Edits to a nanobody designed against a DUF1801 domain-containing protein

The target is a DUF1801 domain-containing protein from Roseateles sp. DAIF2.

Target sequence: MKMVLTNATTPDEYIAWHAGGSWQRRYAEALRAVVGEAAPQLHERLRWGHLVYCRDREAKSPVLLIRIEPQRLLFGFWRGQRLRDIEPRLRPGGKYEMATLELREDTPLARETALRMVAGAAGLAN

Starting nanobody, numbered sequentially like the target: EVQLVESGGGQVETGGSLRLSCQASGSLSSFYAMAWFRQRPGKEREFVATIGGGGGYITYGSSVKGRFTISRDNAKSTVYLQMNSLKPEDTAVYYCYARSKSSESWGQGTQVTVSS

Here is the predicted structure of the unmutated complex.
Amino acid sequence: MKMVLTNATTPDEYIAWHAGGSWQRRYAEALRAVVGEAAPQLHERLRWGHLVYCRDREAKSPVLLIRIEPQRLLFGFWRGQRLRDIEPRLRPGGKYEMATLELREDTPLARETALRMVAGAAGLAN
Amino acid sequence: EVQLVESGGGQVETGGSLRLSCQASGSLSSFYAMAWFRQRPGKEREFVATIGGGGGYITYGSSVKGRFTISRDNAKSTVYLQMNSLKPEDTAVYYCYARSKSSESWGQGTQVTVSS
């Protein structure tokens, strides 16, 4: 018997529906590429209104998220407070030692910095 | 559809070396990353090493760092895993992996056996 997937929103659909302008789509796709390059072992899921990257298929061990909002993107990390030596703009907040980088159209983020953030996040203990 | 073909597996004694190869049917720069995973007996598949599509960004699993080296040859569309100072714990089926935006591809695997 073939497994029938429910009609759930995919990461591509999420970006298409929530990216208000072309800069948000380009930025979100660049970050997806960074995650795929630096931490291909993480599972990309759509959970809780975010793109979530997890150690497990069921999204019980989340590592980082990408959230599209009307005027910004959020690049959030469950252990992001431990990554502030790599990216000091990470703003602590929320549970689990979370810290988040707010990205707007003109916010610079070097590709190498983003790769280091993701690789670092994937290597941290839960 | 990208095809990945591993080769270079085999049996080697503790302390020995092997080089695995993975030939892709397309350009290596078209992927986010190419990687090696392994599955040790009775264990889940685990991350070994990754090399980015542009060839510059490389990371390793903690158990192999310093002993294994991932590299690539763009002209041959081939990724390599040089495995040095091999231990019995490195005995596993090694899988080549390619990740793109819309898909992931796995090779069929190549057995590496490290004897005491």
């Amino acid at each position: 018997m073939k497994m029938v997937l429910t009609n759930a929103t995919t990461p591509d659909e999420y970006i298409a529906w929530h990216a208000g302008g072309s800069w948000q789509r380009r930025y979100a796709e660049a970050l997806r590429a960074v995650v795929g390059e630096a931490a291909p072992q993480l599972h990309e899921r759509l959970r809780w209104g975010h793109l979530v990257y997890c150690r497990d298929r069921e999204a019980k061990s989340p590592v980082l998220l990408i959230r599209i909002e009307p005027q910004r993107l959020l690049f959030g990390f469950w252990r992001g407070q431990r990554l502030r030596d790599i990216e000091p703009r990470l703003r602590p907040g929320g549970k689990y030692e979370m810290a988040t980088l707010e990205l707007r159209e003109d916010t610079p983020l070097a590709r190498e910095t983003a790769l280091r953030m993701v690789a670092g996040a994937a290597g941290l203990a839960n | 559809e990208v095809q990945l073909v591993e080769s270079g597996g085999g049996q080697v004694e503790t302390g020995g070396s092997l080089r695995l190869s993975c030939q892709a049917s397309g350009s290596l720069s078209s992927f986010y990353a190419m990687a090696w995973f392994r599955q040790r007996p009775g264990k889940e598949r685990e991350f070994v090493a990754t090399i980015g599509g542009g060839g510059g960004y490389i990371t390793y699993g903690s158990s192999v760092k310093g002993r294994f080296t991932i590299s690539r040859d763009n002209a041959k569309s081939t990724v390599y895993l040089q495995m040095n100072s091999l231990k019995p714990e490195d005995t596993a089926v090694y899988y080549c992996y390619a990740r793109s935006k819309s898909s992931e591809s796995w090779g069929q695997g190549t057995q590496v056996t490290v004897s005491s």

All structures and binding changes described here are computational predictions, not measurements.

(1) Changing binder tyrosine 97 to leucine, in CDR3, is predicted to weaken binding greatly relative to the starting design, which remains the baseline. Tyr97 only grazes target Pro40, yet the mutant cannot be placed reliably on the target. Aromatic rings often pair well with proline, but so slight a contact does not fully explain the loss.

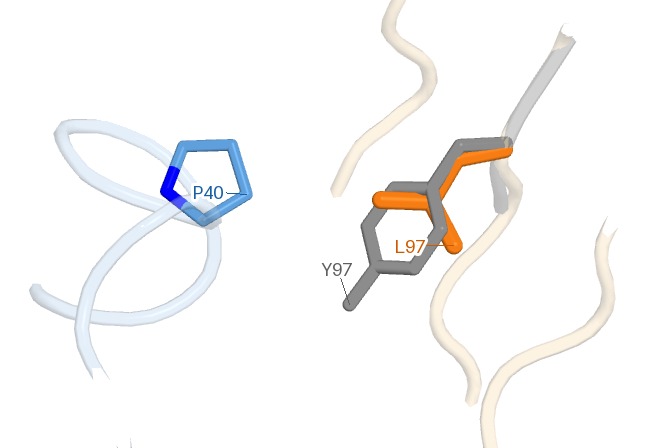
Tyrosine 97 to leucine, overlaid on the baseline pose near target Pro40, with the old side chain gray, the new one orange and target residues blue. Throughout, dashed lines are the polar contacts of just the one model drawn; the description keeps to bonds found in a majority of the models.

(2) The CDR2 edit threonine 59 to isoleucine is predicted to be very damaging. Thr59 lightly contacts target Ala38 and Ala119, and with isoleucine the binding mode becomes uncertain. Although both neighbors are nonpolar, the site may lack room for a larger side chain or may favor the hydroxyl.

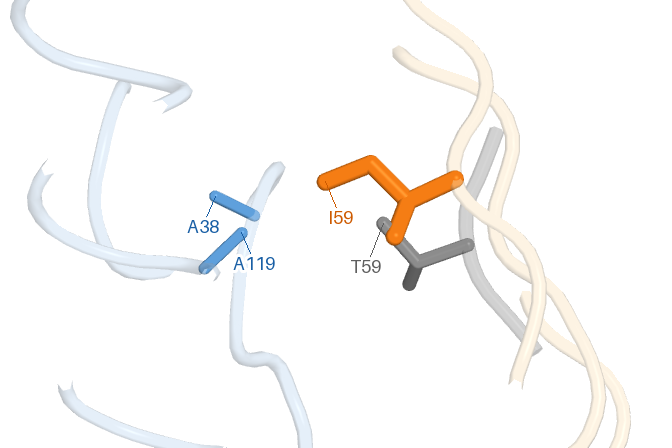
Threonine 59 to isoleucine, beside target Ala38 and Ala119.

(3) A mutant combining alanine 33 to tyrosine in CDR1 with tyrosine 57 to lysine in CDR2 is predicted to bind far worse. In the baseline, binder Ala33 rests against target Glu37, while Tyr57 covers target Ala38, Leu115 and Ala119 and hydrogen-bonds to the Leu115 backbone. No dependable complex emerges for the mutant. Crowding at position 33 or a charge on that nonpolar patch could be responsible.

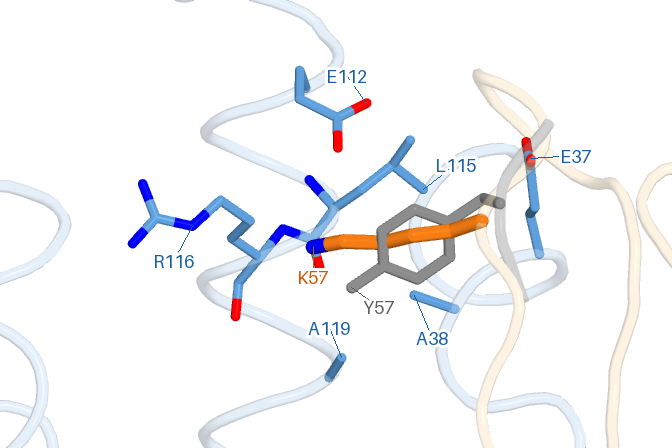
Tyrosine 57 to lysine, overlaid on the baseline pose near target Ala38, Leu115 and Ala119.

(4) Changing tyrosine 57 to alanine is predicted to weaken binding sharply. The nanobody no longer has a well-defined position on the target. A methyl group probably cannot span target Ala38, Leu115 and Ala119, which suggests that the ring's broad coverage of this helical surface matters.

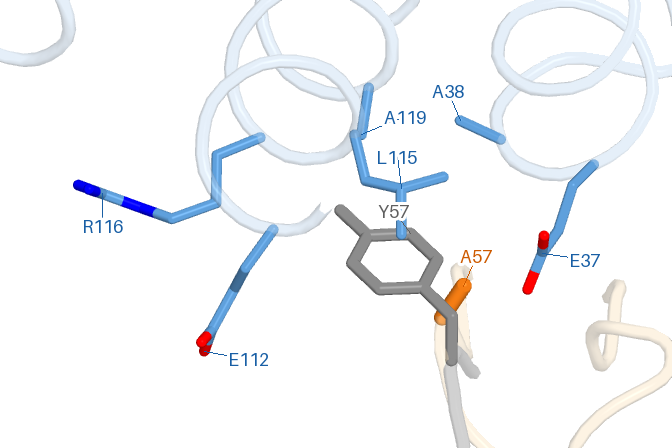
Tyrosine 57 to alanine, facing target Ala38, Leu115 and Ala119.

(5) In CDR1, tyrosine 32 to arginine is predicted to be highly damaging. Binder Tyr32 lies over target Ala33 and Gly36, small residues that leave a surface suited to a flat ring. Arginine leaves the docking unresolved, perhaps because a flexible, charged chain covers that surface poorly.

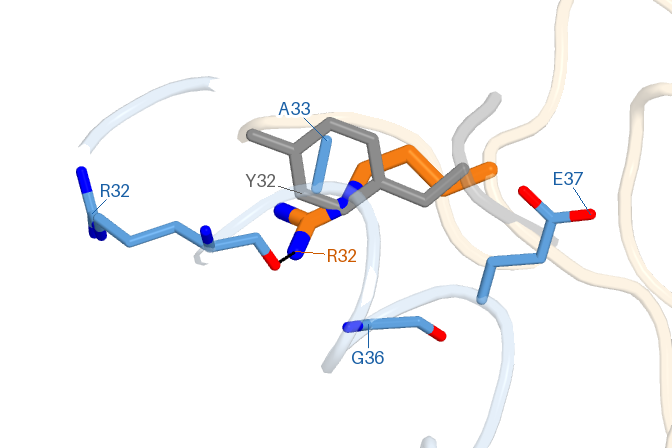
Tyrosine 32 to arginine, with target Arg32, Ala33, Gly36 and Glu37.

(6) With both tyrosine 57 to arginine and threonine 59 to serine, the nanobody is predicted to bind much worse. Both original residues meet target Ala38 and Ala119, Thr59 only marginally, and the mutant has no trustworthy bound arrangement. Loss of the ring could suffice, given mutant 4, so the serine cannot be judged separately.

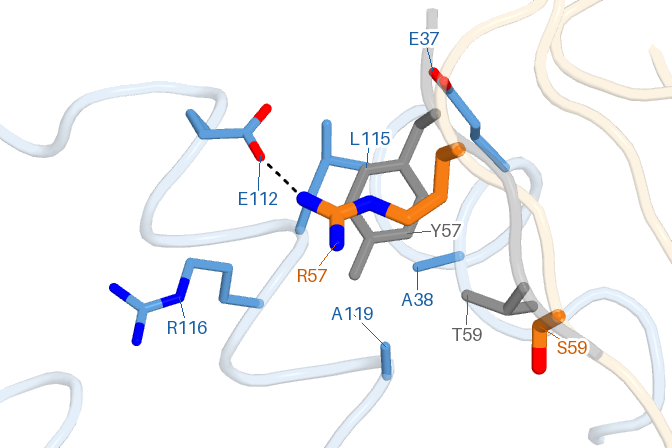
Tyrosine 57 to arginine and threonine 59 to serine, near target Ala38, Leu115 and Ala119.

(7) Changing glycine 55 to phenylalanine, in CDR2, is predicted to strengthen binding. Gly55 has no consistent partner, whereas Phe55 leans on target Leu115 and hydrogen-bonds through its own backbone to target Glu37. Further hydrogen bonds appear from the binder's Tyr57 backbone to Glu37, and from binder Arg99 to the backbone of target Leu42. The gain may reflect better seating of the loops as well as the added nonpolar contact. This mutant becomes the baseline.

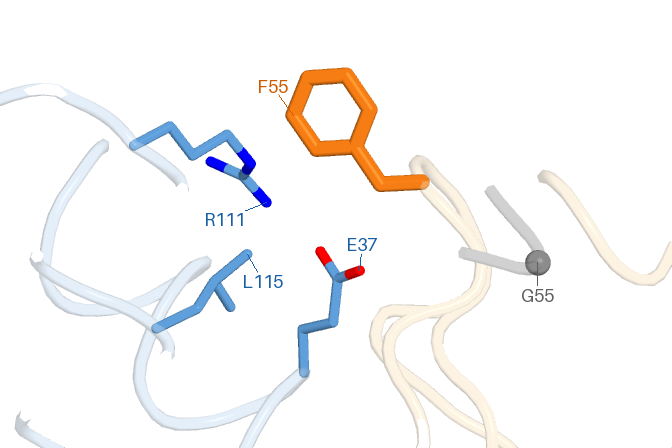
Glycine 55 to phenylalanine, with the earlier binder overlaid on the new pose near target Glu37, Arg111 and Leu115.

(8) Pairing glycine 56 to leucine with tyrosine 57 to valine, both in CDR2, is predicted to be severely damaging. Gly56 just brushes target Glu37, while Tyr57 now contacts target Glu37, Ala38, Leu115, Arg116 and Ala119. The mutant's placement is unreliable. Valine probably lacks the ring's reach, and leucine may restrict a turn that glycine permits.

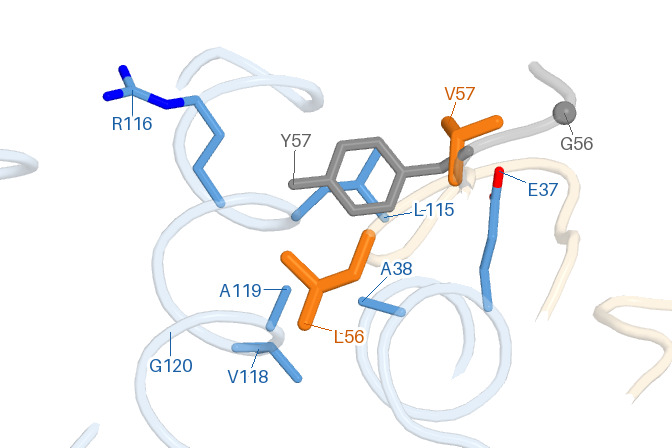
Glycine 56 to leucine and tyrosine 57 to valine, overlaid on the baseline pose near target Glu37, Ala38, Leu115 and Ala119.

(9) Together, tyrosine 57 to arginine and the CDR3 edit lysine 101 to phenylalanine are predicted to weaken binding greatly. Lys101 forms a salt bridge with target Glu29, though it also lies near the positive target Arg32. The mutant removes both this charge and the Tyr57 ring, and either loss could explain why no convincing complex is obtained.

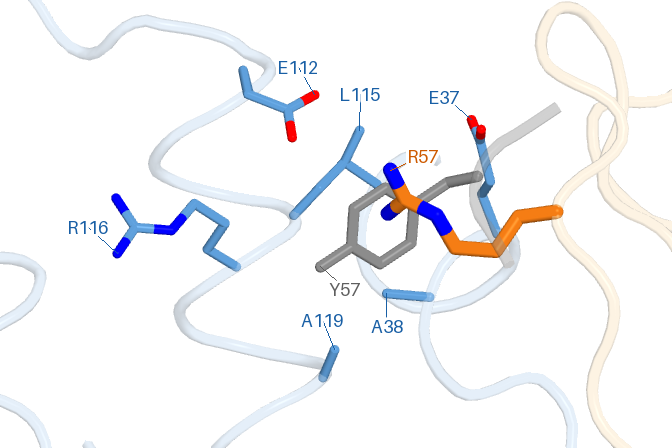
Tyrosine 57 to arginine, among target Glu37, Ala38, Leu115 and Arg116.

(10) The CDR2 mutant glycine 52 to serine is predicted to bind far worse. Gly52 makes only glancing contact with target Glu37, and with serine the nanobody's orientation is uncertain. That contact explains little, but the position may have no room for a side chain or may need glycine's backbone freedom.

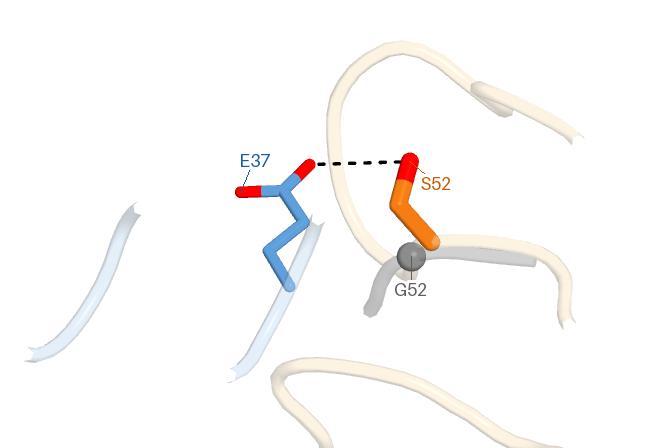
Glycine 52 to serine, next to target Glu37.

(11) Combining phenylalanine 55 to tryptophan with lysine 101 to leucine is predicted to be very damaging. The interface can no longer be modelled reliably. Leucine cannot keep the salt bridge to target Glu29, and tryptophan may be too large for the place Phe55 occupies beside target Leu115, but the two effects are not separated.

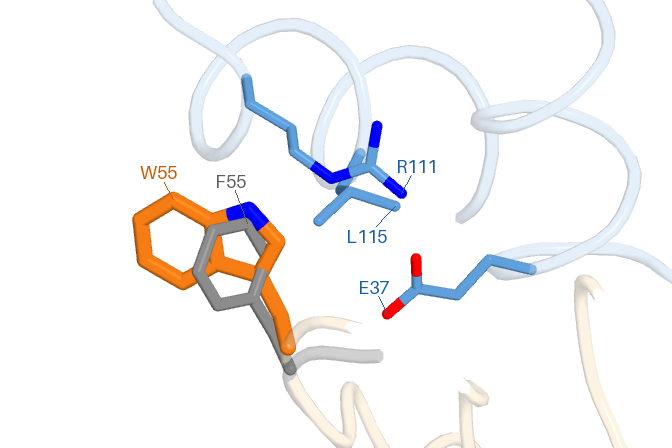
Phenylalanine 55 to tryptophan, with target Glu37, Arg111 and Leu115.

(12) The mutant carrying glycine 56 to serine and lysine 101 to arginine is predicted to bind much worse. Arg101 lies against target Glu29 and preserves the salt bridge, while Ser56 loses glycine's faint contact with target Glu37. These small differences do not account for the drop. An altered CDR2 turn is possible, but neither edit is tested alone.

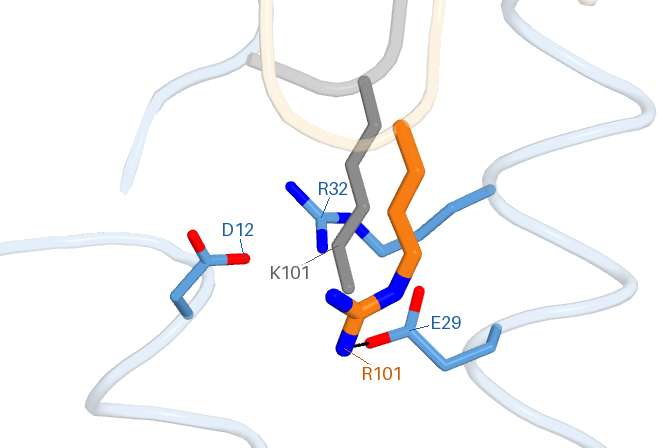
Lysine 101 to arginine, with target Asp12, Glu29 and Arg32.

(13) On its own, tyrosine 57 to valine is predicted to weaken binding severely. The contacts of Tyr57 around target Ala38, Leu115 and Ala119 give way to an ill-defined complex, so this edit could by itself account for mutant 8. As with alanine, nonpolar character seems insufficient without tyrosine's size, shape or hydroxyl.

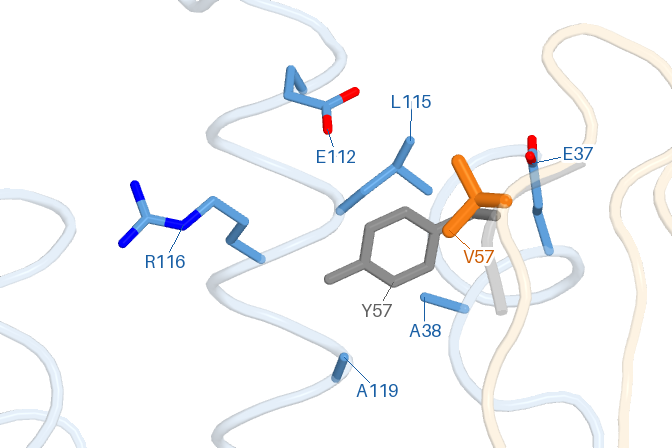
Tyrosine 57 to valine, facing target Glu37, Ala38, Leu115 and Ala119.

(14) Combining phenylalanine 55 to asparagine with the CDR3 edit arginine 99 to lysine is predicted to be advantageous. Asn55 gives up the contact with target Leu115 and the hydrogen bond to target Glu37, only skimming Glu37 and target Arg111. Lys99 stays against target Pro40 but here lacks arginine's hydrogen bonds to the target backbone at Pro40 and Leu42. These losses do not explain the gain, and neither edit can be credited alone, though a ring at position 55 is evidently dispensable. Both edits enter the baseline.

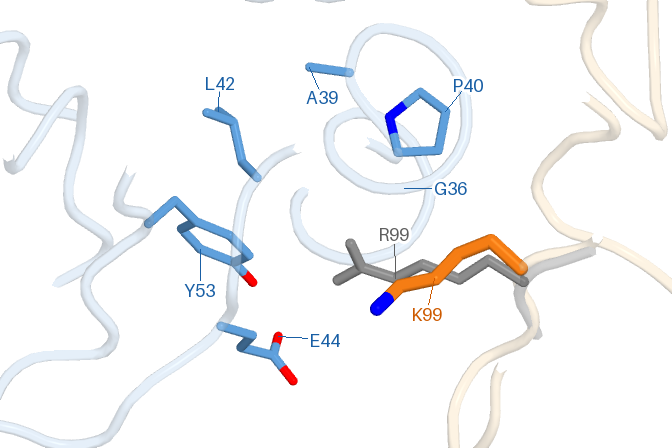
Arginine 99 to lysine, near target Pro40 and Leu42.

(15) Changing tyrosine 97 to valine is predicted to be highly damaging. In this baseline, Tyr97 sits against target Pro40 and hydrogen-bonds to its backbone, whereas the mutant cannot be docked with confidence. The similar result with leucine suggests that aliphatic side chains cannot stand in for the ring and its hydroxyl.

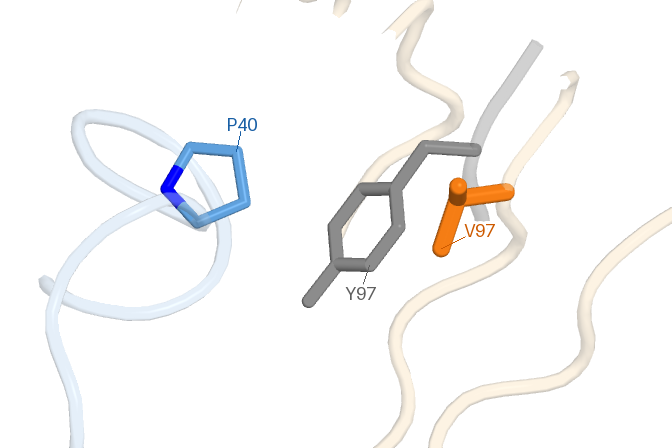
Tyrosine 97 to valine, beside target Pro40.

(16) With glycine 52 to leucine, the nanobody is predicted to bind far worse. Gly52 still only grazes target Glu37, and the mutant lacks a clear binding mode. Since small, polar serine and bulky, nonpolar leucine fare alike, the constraint is probably space or backbone geometry.

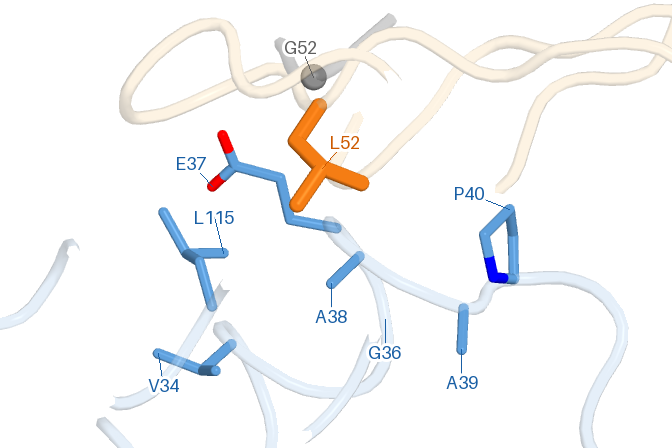
Glycine 52 to leucine, overlaid on the baseline pose near target Gly36, Glu37 and Ala38.

(17) Jointly, tyrosine 32 to phenylalanine and glycine 56 to serine are predicted to weaken binding greatly. Phenylalanine could in principle cover target Ala33 and Gly36 as Tyr32 does, yet no reliable complex results. Ser56, replacing the glycine near target Glu37, also occurs in mutant 12 and is a plausible cause, although the missing tyrosine hydroxyl cannot be excluded.

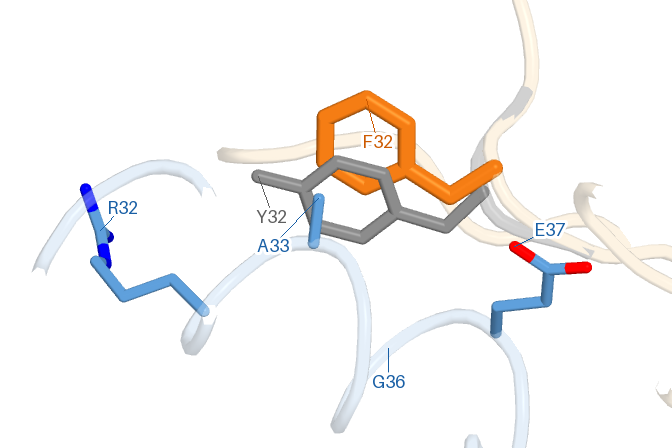
Tyrosine 32 to phenylalanine, overlaid on the baseline pose near target Arg32, Ala33 and Gly36.

(18) The CDR2 mutant threonine 50 to serine is predicted to bind better. Ser50 keeps threonine's contact with target Pro40, and binder Thr59 gains a hydrogen bond to the backbone of target Ala38. Removing a methyl group may let this face of the nanobody settle more closely. The edit is retained.

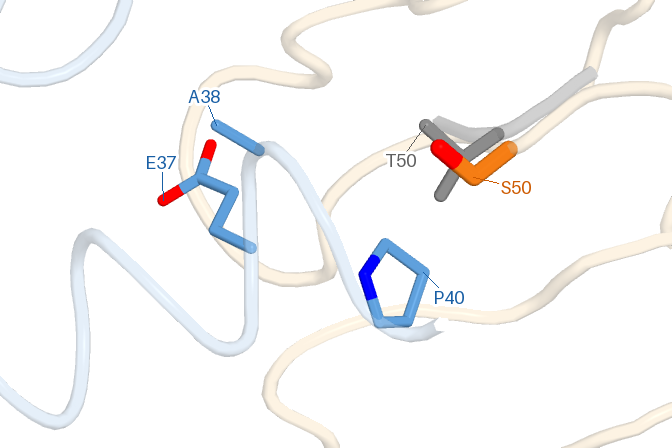
Threonine 50 to serine, with target Glu37, Ala38 and Pro40.

The best design overall is mutant 18, which is predicted to bind far better than the starting nanobody and has a confidently modelled interface. Its net edits are threonine 50 to serine, glycine 55 to asparagine and arginine 99 to lysine.

Final sequence: EVQLVESGGGQVETGGSLRLSCQASGSLSSFYAMAWFRQRPGKEREFVASIGGGNGYITYGSSVKGRFTISRDNAKSTVYLQMNSLKPEDTAVYYCYAKSKSSESWGQGTQVTVSS

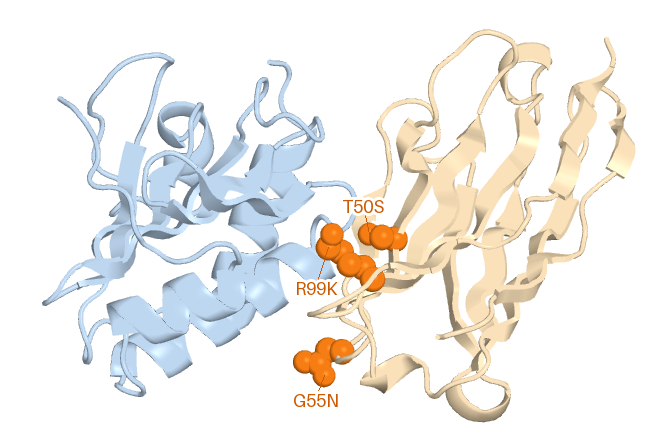
The final complex, with the target pale blue, the binder pale orange and side chains that differ from the start as orange spheres.

The predictions favor a binder that lays tyrosine rings across the target's helices. Binder Tyr57 covers target Ala38, Leu115 and Ala119, reaches Glu112 and hydrogen-bonds through its backbone to target Glu37. Binder Tyr32 covers target Arg32, Ala33 and Gly36, and nearby Lys101 supplies a positive charge for target Glu29.

At the target's loop, the favored design surrounds Pro40 with the binder's small Ala33 and Ser50 and its longer Lys99, while the unedited framework residues Phe37 and Phe47 meet target Gln41. Binder Thr59 and Lys99 provide polar groups for the target backbone at Ala38 and Leu42, respectively. Tyrosine is preferred at binder position 97 and glycine at 52, whereas position 55 accepts phenylalanine or, alongside Lys99, asparagine.

The predictions disfavor small aliphatic residues at binder position 57, leucine or valine at 97, arginine at 32, isoleucine at 59 and added side chains at 52. Positive charge at 57 and replacement of binder Ala33, Gly56 or Lys101 also appear unfavorable, although that evidence comes only from paired edits.